Q: The target is a nonstructural protein from Microvirus: MILGIYSIRDKKTGYLTPTVDQNDAAAKRNFEHAMMQESNLLFSHPEDYALYRIGDFNSDTGFIVPRDPELIIDGFGYGRGDE

The starting antibody Fv, numbered sequentially along each chain, is: VH: QVQLVQSGAEVKKPGSSVKVSCKASGGNFSRLTISWVRQAPGQGLEWMGWILPISGFTNYAQKFQGRVIITADESSNTAYMELNSLKSEDTAVYYCAKLKFYKDSENGYVYIGGFNIWGQGTMVTVSS VL: DIVLTQTPLSLPVSLGDQASISCRSSQSLVNSQGNNKLHWYLQKPGQSPKLLIYKASTRFSGVPDRFSGSGSGTDFTLKISRVEAEDLGVYFCSQQLSLRQPTFGAGTKLELK

A model of the two together, with the target as the first chain:
């Protein structure tokens, strides 16, 4: 089975520790969930973050295949205002 | 200051749907977090869900998952709540409200401060 | 869901009395930063709710200083030092520990004797 390797890019420091997820939709859901957590920089400053697919993981063979980073979701569209 | 103005009262039959509007003025609608909260007659308040209009990002209460659709139209500064498969138990006043956010001066994090601006409410009556 | 239990459900008072309303949560409302995510609202007859207190003890803008909130964790109290006619109505506590599943107490009706 081919899984996705994803990383949140902090636009100010670089790519964060990658994770593996079943597909882009699942990774997007996890990113959106993180943006709902108060006391989290994704919640407070979502404009500084974006989620990328950076590779594939074959769960049958253990091989990792890198990809050019593909933007999945930009945190810019999730910034909340008070007025 | 942000103001929220809702559409008028509605009378509906069981099994039908209702779509209530909430027009915002005096703020940046696209960045507000607009919630829907209902109150059955003589009862307490029940949260239904919210939307962030700029992205269409929504979250629904589990009780309403599958029956409620919250949308937003940035061009008209209007949020909508559609409730499907209406039952008599859905008779209530439906409010839209915006979340208040505050910034902690020591750490710069943004925190939720409750619902600070409410619409006037929309009575939805479901009867045969 | 986090259950909020308010007591009393009805609180008859005379103008000038002190009033005290309790809210108990089924679980702690302290977030990772140590803030209590409990809020208080007043709903006057025929009106929409109005935010009074957020983070358990912080008065919202324009709320008179006769309103005070206290408590931590699971037990919270709203006090009105001298009840005025404009204070009559139903008081709700609410939790907003996160953006998901805020809940409300059943309300406490503050009414004249």
């Amino acid at each position: 089975m081919i899984l996705g390797i994803y990383s949140i890019r902090d636009k100010k420091t670089g790519y964060l520790t990658p994770t593996v997820d079943q597909n882009d939709a699942a990774a997007k859901r996890n990113f959106e969930h993180a943006m709902m957590q108060e006391s989290n920089l994704l919640f407070s400053h979502p404009e500084d973050y974006a989620l990328y697919r950076i590779g594939d993981f074959n769960s049958d063979t253990g091989f990792i295949v890198p990809r050019d980073p593909e933007l999945i979701i930009d945190g810019f569209g999730y910034g909340r205002g008070d007025e | 200051q942000v103001q929220l103005v809702q559409s008028g009262a509605e009378v509906k039959k069981p099994g039908s749907s209702v779509k209530v509007s909430c027009k915002a003025s005096g703020g940046n609608f696209s960045r507000l977090t607009i919630s829907w909260v209902r109150q059955a007659p003589g009862q307490g308040l029940e949260w239904m869900g919210w939307i962030l209009p700029i992205s269409g990002f929504t979250n629904y209460a589990q009780k309403f998952q599958g029956r409620v659709i919250i949308t937003a139209d940035e061009s008209s500064n209007t949020a909508y709540m559609e409730l499907n498969s209406l039952k008599s138990e859905d008779t209530a006043v439906y409010y839209c409200a915006k979340l208040k956010f505050y910034k902690d001066s020591e750490n710069g994090y943004v925190y939720i401060g409750g619902f600070n601006i409410w619409g006037q409410g929309t009575m939805v009556t479901v009867s045969s | 869901d986090i259950v909020l239990t308010q007591t009393p459900l009805s609180l008859p008072v005379s103008l000038g009395d002190q009033a005290s309303i309790s809210c108990r949560s089924s679980q702690s409302l302290v977030n990772s930063q140590g803030n209590n995510k409990l809020h208080w609202y007043l709903q006057k007859p025929g009106q929409s709710p109005k935010l009074l207190i957020y983070k358990a003890s912080t008065r919202f803008s324009g709320v008179p200083d006769r309103f005070s909130g206290s408590g931590s964790g699971t037990d919270f109290t709203l006090k009105i030092s001298r009840v005025e006619a404009e204070d009559l109505g139903v008081y709700f506590c609410s939790q907003q520990l996160s953006l998901r599943q805020p809940t409300f107490g059943a309300g406490t009706k503050l009414e004249l004797k």

A: The structures and effects described here all come from a structural model, so they are plausible predictions that no experiment has verified.

Q: Heavy Phe101, in CDR-H3, packs against target Phe43 and Arg80, and its backbone hydrogen-bonds to Asp82. True or false: Phe101→Leu strengthens binding.

A: True, predicted binding improves, and this becomes the running best. Leucine keeps the hydrogen bond and lies against target Arg80, Gly81 and Asp82, though it gives up Phe43. A smaller hydrophobic side chain may fit this loop more comfortably.

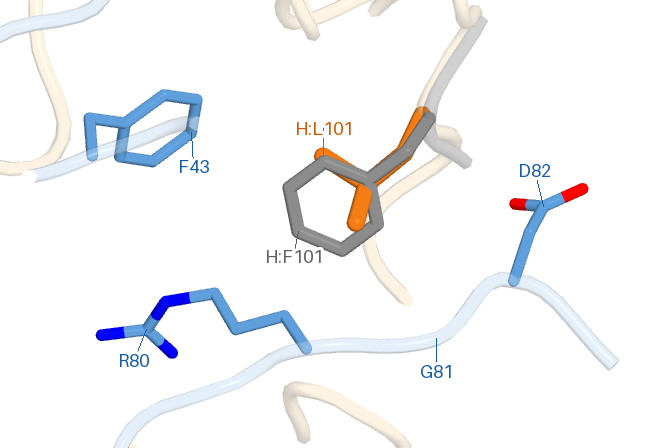
Heavy Phe101→Leu beside target Phe43, Arg80, Gly81 and Asp82, with the old side chain gray, the new one orange and the target blue. Here and below, any dashes link polar atoms that lie close in one sampled model; a bond that most other predictions lack is treated as absent in the text.

Q: Heavy Ser55 hydrogen-bonds to the backbone of target Gly77, while light Arg100 hydrogen-bonds to target His33 and touches Met36. Should I expect heavy Ser55→Leu with light Arg100→Leu to leave binding intact, or change it?

A: Change it, much for the worse in the prediction, so the pair is dropped. The model cannot place the antibody reliably. Neither leucine side chain can hydrogen-bond, but this step cannot show which loss matters.

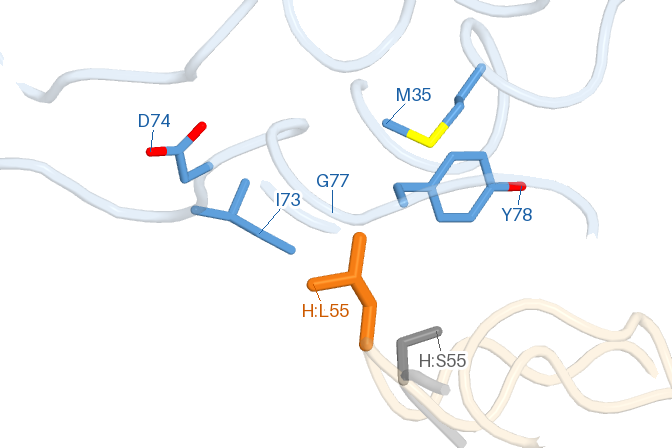
Heavy Ser55→Leu near target Met35, Gly77 and Tyr78.

Q: Heavy Leu101 rests on target Arg80 to Asp82, and light Lys37 forms a salt bridge with target Glu38. After heavy Leu101→Thr and light Lys37→Tyr, does binding go down?

A: Yes, predicted binding drops steeply, with no trustworthy pose, and the running best stays. Tyrosine cannot supply the positive charge opposite Glu38, and threonine offers less hydrophobic surface. Either could be responsible.

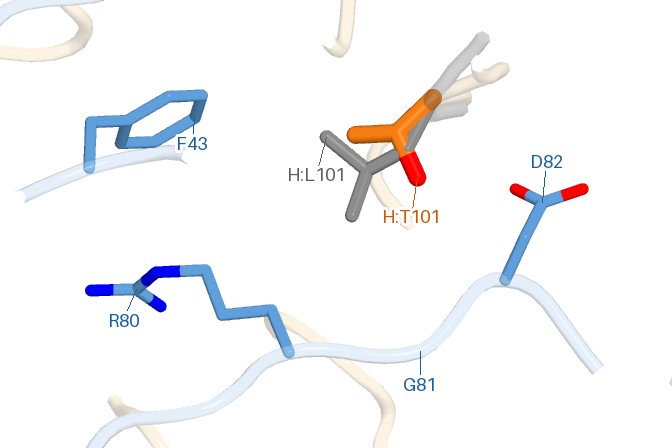
Heavy Leu101→Thr, overlaid on the earlier pose, with target Phe43 and Arg80 to Asp82.

Q: Heavy Leu52, in CDR-H2, sits against target Tyr78 and Arg80. What does Leu52→Trp do to affinity?

A: It lowers predicted affinity sharply and is not kept. Tryptophan holds Tyr78 and reaches target Met35, but loses Arg80. Heavy Arg31 and Ile54 gain contacts with target Gly77 and Tyr78, respectively, while heavy Trp50 loses Arg80, heavy Phe57 loses Tyr78 and light Gln33 loses target Ser39. The large ring seems to disturb the surrounding fit.

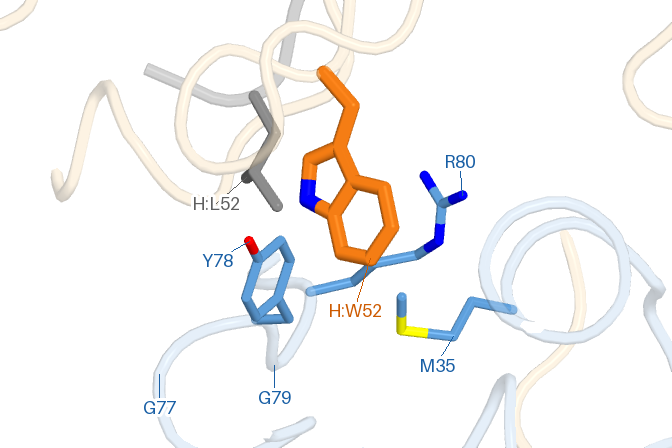
Heavy Leu52→Trp with target Met35, Tyr78 and Arg80.

Q: Heavy Leu32, in CDR-H1, touches target Glu83, next to heavy Leu101's contacts with Arg80 to Asp82. Suppose someone swaps in Leu32→Pro and Leu101→Asn. Is that an upgrade?

A: No, it is a large predicted downgrade with an uncertain pose, and both leucines stay. Proline may distort CDR-H1, and asparagine puts a polar group where leucine was packing. Both changes face the target's C-terminal tail.

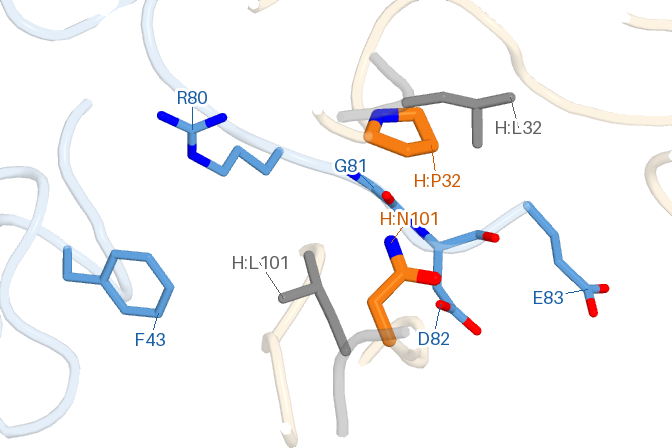
Heavy Leu101→Asn and Leu32→Pro, overlaid on the earlier pose, with target Phe43 and Arg80 to Glu83.

Q: Heavy Ile54 only grazes target Gly77, and heavy Tyr109 leans on target Leu41. True or false: Ile54→Tyr with Tyr109→Asn strengthens binding.

A: False; predicted binding gets much weaker, and the pair is discarded. No convincing complex emerges. Asparagine may be too short to cover Leu41, or tyrosine too bulky beside Gly77.

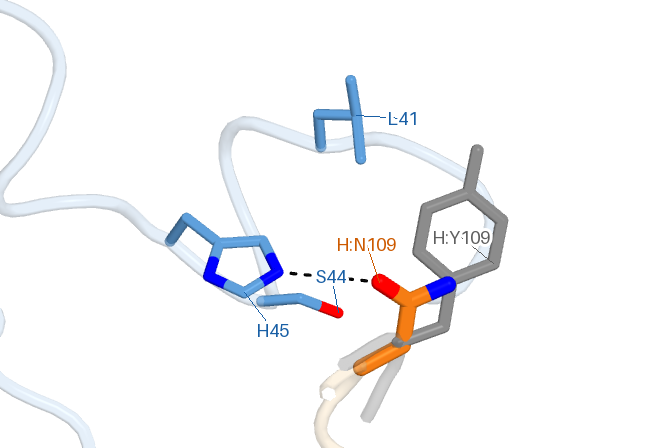
Heavy Tyr109→Asn near target Leu41, Ser44 and His45.

Q: Heavy Tyr111, in CDR-H3, packs against target Glu38. Should I expect Tyr111→Trp to leave binding intact, or change it?

A: Change it, with a heavy predicted loss, so tyrosine stays. The antibody's placement becomes uncertain. Aromatic character alone is evidently not enough, perhaps because the wider ring crowds Glu38, which other antibody residues also hold.

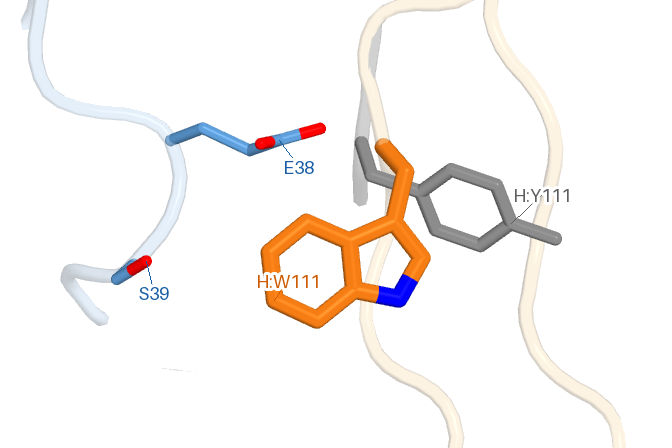
Heavy Tyr111→Trp, overlaid on the earlier pose, with target Glu38 and Ser39.

Q: Heavy Arg31 hydrogen-bonds to the backbone of target Gly79 and pairs backbone to backbone with Gly81. Heavy Leu101 touches target Arg80 to Asp82. With Arg31→Gln and Leu101→Phe, does binding fall?

A: Yes, it falls a long way in the model, which gives no dependable pose, and neither mutation is kept. The starting design accommodates Phe101, so suspicion leans toward the shorter, uncharged glutamine, although undoing the earlier gain probably contributes.

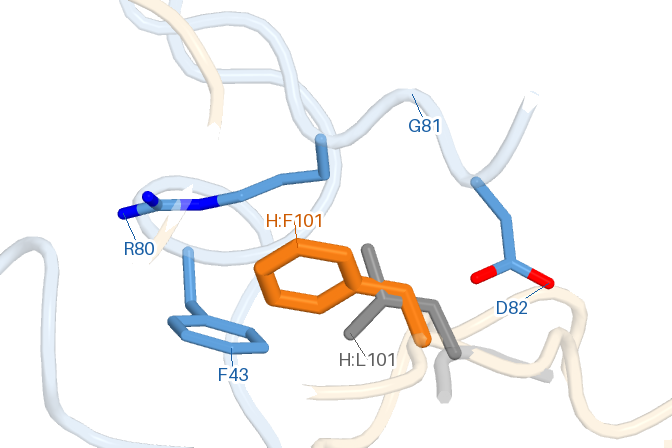
Heavy Leu101→Phe with target Phe43 and Arg80 to Asp82.

Q: Heavy Lys100 makes a salt bridge with target Asp82, to which heavy Leu101's backbone also hydrogen-bonds. What do Lys100→Leu and Leu101→Pro do to affinity?

A: They greatly lower predicted affinity and leave the pose unresolved, so the running best stands. Leucine has no charge and proline no backbone NH, so the pair may remove both polar links to Asp82 while reshaping CDR-H3.

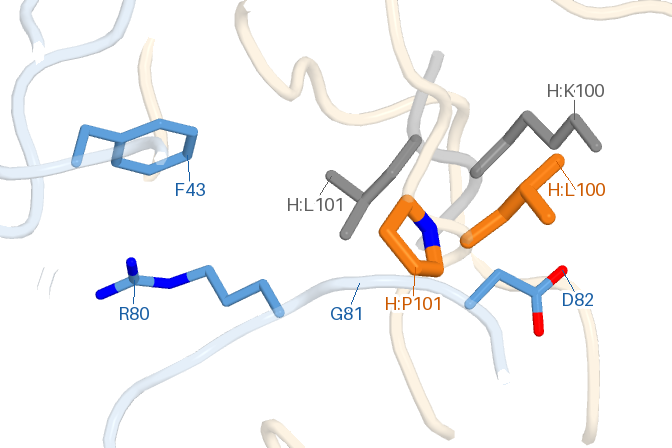
Heavy Leu101→Pro and Lys100→Leu with target Phe43 and Arg80 to Asp82.

Q: Heavy Tyr109 covers target Leu41. Heavy Val110 touches target Phe43 and Ser44, with a backbone hydrogen bond to Ser44. Suppose Tyr109→Arg and Val110→Asn go in together. Is that an upgrade?

A: Yes, a predicted upgrade, and both join the running best. Arg109 still packs on Leu41 and adds a hydrogen bond to the backbone of target Ser39. Asn110 keeps the Phe43 contact and the bond to Ser44. Heavy Leu101 now reaches Phe43 too, while light Gln33 loses Ser39. Arginine's long stem and polar tip plausibly suit this site, but the credit belongs to the pair.

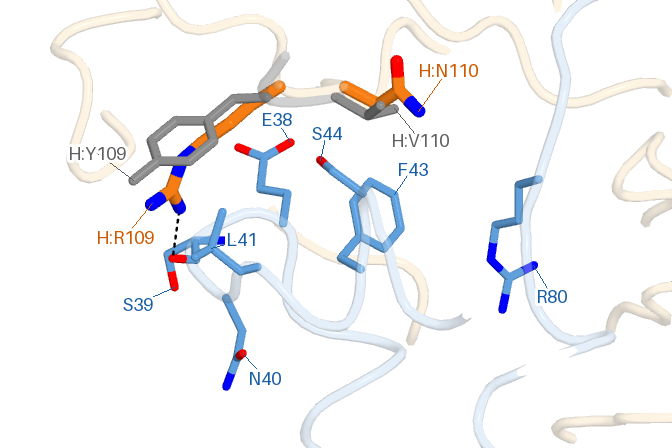
Heavy Tyr109→Arg and Val110→Asn with target Ser39, Leu41, Phe43 and Ser44.

Q: Heavy Thr33 hydrogen-bonds to target Arg80, and heavy Leu52 packs against Arg80 and Tyr78. True or false: Thr33→Glu with Leu52→Val strengthens binding.

A: False; modelled binding is far weaker, without a reliable pose, and both are dropped. Glutamate could pair with arginine in principle, but may be too long here, while valine may fall short of leucine's contacts.

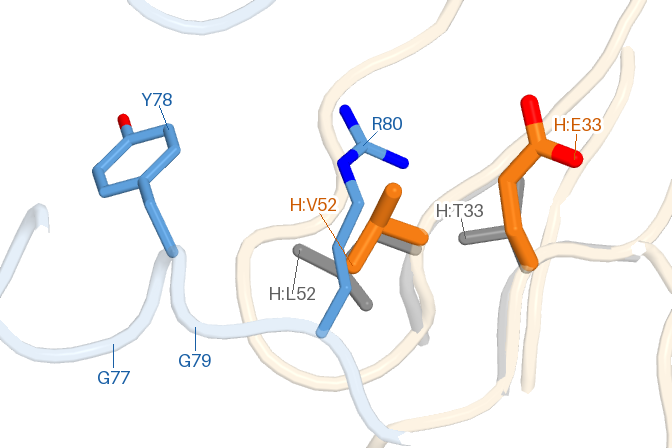
Heavy Leu52→Val and Thr33→Glu, overlaid on the earlier pose, with target Gly77 to Arg80.

Q: Heavy Phe57 lies against target Glu32, Met36 and Tyr78. Heavy Ile112 touches target Phe43 and hydrogen-bonds to Glu38 through its backbone. Should I expect Phe57→Lys with Ile112→Ala to leave binding intact, or change it?

A: Change it, severely for the worse by prediction, so neither is adopted. The model settles on no clear arrangement. Both mutations remove hydrophobic packing, which any attraction between lysine and Glu32 apparently cannot replace.

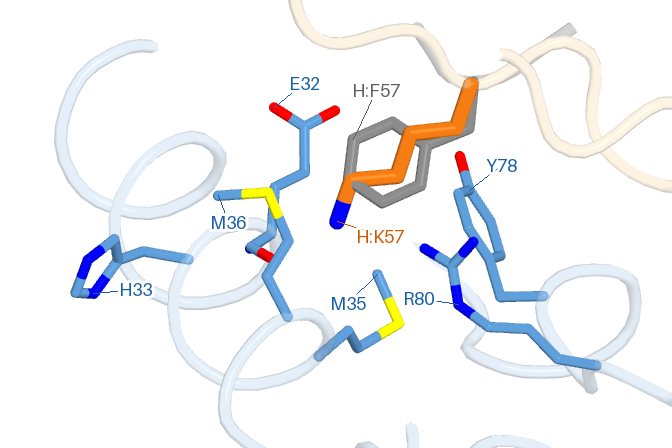
Heavy Phe57→Lys, overlaid on the earlier pose, with target Glu32, Met36 and Tyr78.

Q: In the running best, heavy Lys100 now only brushes target Asp82. After Lys100→Gly, does binding go down?

A: Yes, predicted binding drops sharply, the pose becomes doubtful, and lysine stays. So slight a contact does not explain this. Glycine may loosen CDR-H3, or the positive charge may matter near the acidic tail.

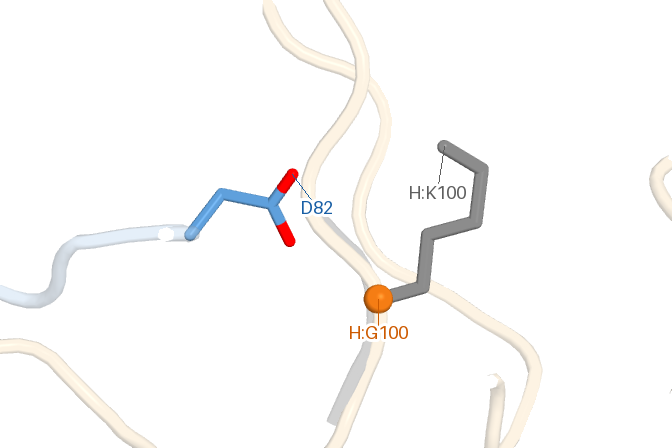
Heavy Lys100→Gly, overlaid on the earlier pose, with target Asp82.

Q: Heavy Arg31 still hydrogen-bonds to target Gly79 and Gly81, and heavy Gly108 hardly meets target His45. What do Arg31→Gln and Gly108→Ser do to affinity?

A: They cut predicted affinity deeply, with no credible pose, and are set aside. Both pairs containing Gln31 fare badly, suggesting that arginine's reach or charge matters, though neither isolates it.

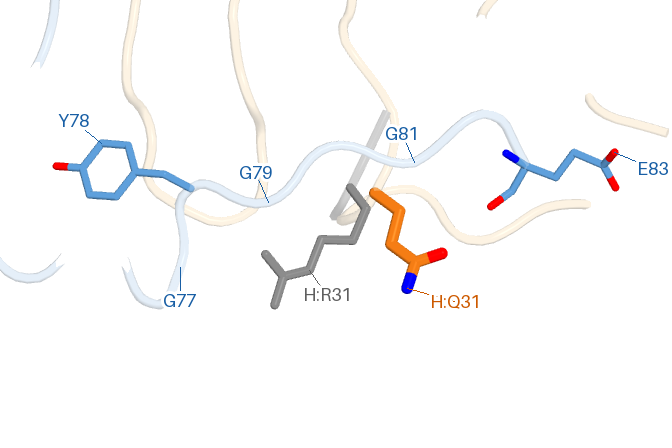
Heavy Arg31→Gln, overlaid on the earlier pose, near target Gly79, Gly81 and Glu83.

Q: Light Leu99, in CDR-L3, packs against target Met36 and Phe43. Suppose someone swaps in Leu99→Gly. Is that an upgrade?

A: No, a major predicted downgrade, so leucine remains. The model loses confidence in the pose. Removing the side chain probably leaves a gap between two hydrophobic target residues and makes the loop more flexible.

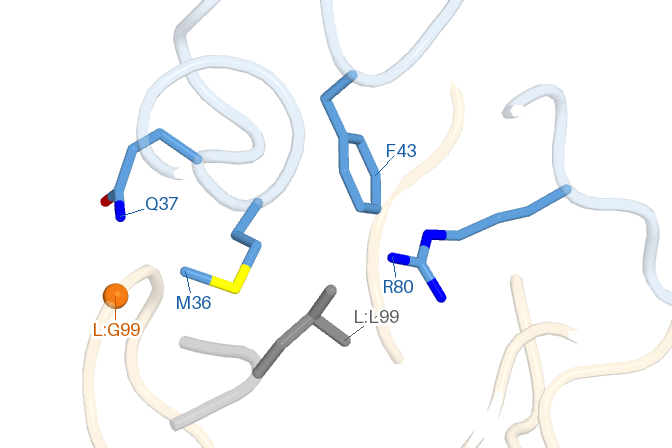
Light Leu99→Gly, overlaid on the earlier pose, with target Met36, Phe43 and Arg80.

Q: Heavy Gly108 sits at the fringe of target His45, and light Arg100 rests on target Met36. True or false: heavy Gly108→Ala with light Arg100→Leu strengthens binding.

A: True, predicted binding improves, and both enter the running best. Ala108 makes a backbone hydrogen bond to His45, and light Leu100 packs against target His33 and Met36. Alanine may steady its loop while leucine suits the helix surface, but their contributions cannot be separated. This also points to heavy Ser55→Leu as the likelier problem in the earlier pairing, although the background differs.

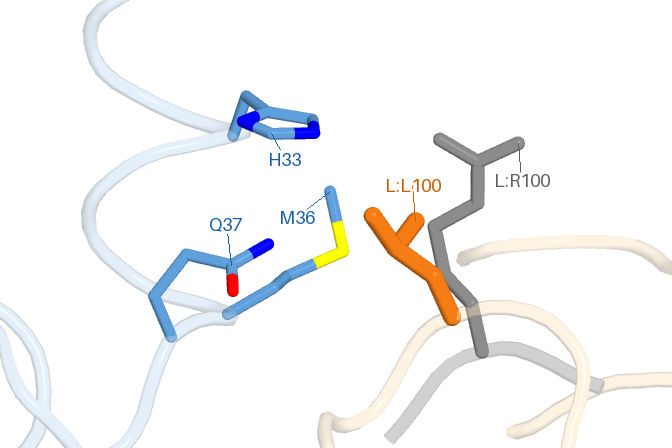
Light Arg100→Leu with target His33, Met36 and Gln37.

Q: Light Leu97, in CDR-L3, has only a glancing contact with target Glu38. Should I expect Leu97→Ile to leave binding intact, or change it?

A: Change it, much for the worse in the model, with no secure pose, so it is dropped. The contacts do not account for this. Branching nearer the backbone might alter the loop's shape.

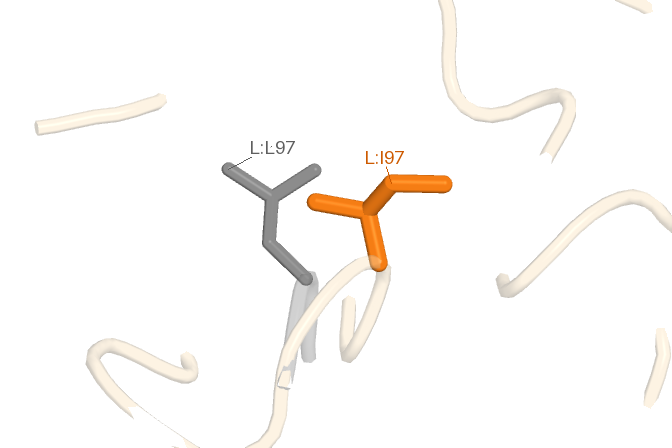
Light Leu97→Ile, with no target residue close enough to draw.

Q: Which design comes out best overall?

A: The one carrying heavy Phe101→Leu, Gly108→Ala, Tyr109→Arg and Val110→Asn, plus light Arg100→Leu. It is predicted to bind far better than the start, with moderate confidence in its interface.

Its sequence is: VH: QVQLVQSGAEVKKPGSSVKVSCKASGGNFSRLTISWVRQAPGQGLEWMGWILPISGFTNYAQKFQGRVIITADESSNTAYMELNSLKSEDTAVYYCAKLKLYKDSENARNYIGGFNIWGQGTMVTVSS VL: DIVLTQTPLSLPVSLGDQASISCRSSQSLVNSQGNNKLHWYLQKPGQSPKLLIYKASTRFSGVPDRFSGSGSGTDFTLKISRVEAEDLGVYFCSQQLSLLQPTFGAGTKLELK

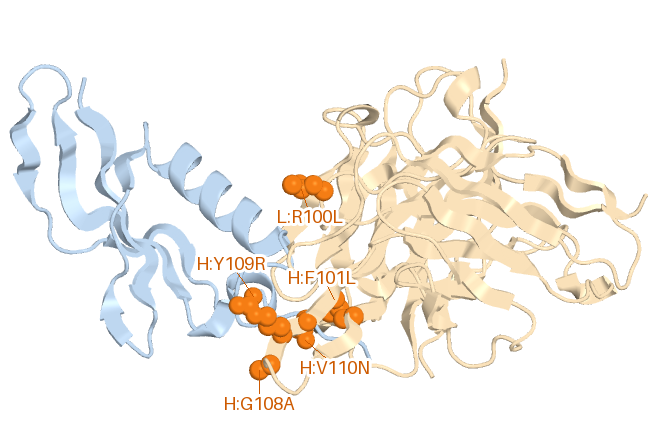
The final complex, with the target pale blue, the binder pale orange and the changed side chains as orange spheres.

Q: What does this target want from a binder?

A: The predictions favor hydrophobic cover for the target's helical His33, Met36 and Phe43, supplied by light Leu99 and Leu100 and heavy Trp50, Phe57 and Ile112. Around target Tyr78 and Arg80, they favor medium-sized leucines at heavy 52 and 101, with small polar residues at heavy 33 and 55.

They also favor positive charges opposite acidic residues: light Lys37 at target Glu38, and heavy Lys98 at target Asp82, with heavy Lys100 nearby. Hydrogen bonds complete the interface, from heavy Arg31 to target Gly79 and Gly81, and from heavy Ala108, Arg109 and Asn110 to target His45, Ser39 and Ser44, respectively.

They disfavor tryptophan at heavy 52 or 111, glycine at heavy 100 or light 99, and isoleucine at light 97. Prolines at heavy 32 and 101 and glutamine at heavy 31 also look risky, though these appear only in pairs. Even a residue that scarcely meets the target may be unsafe to change.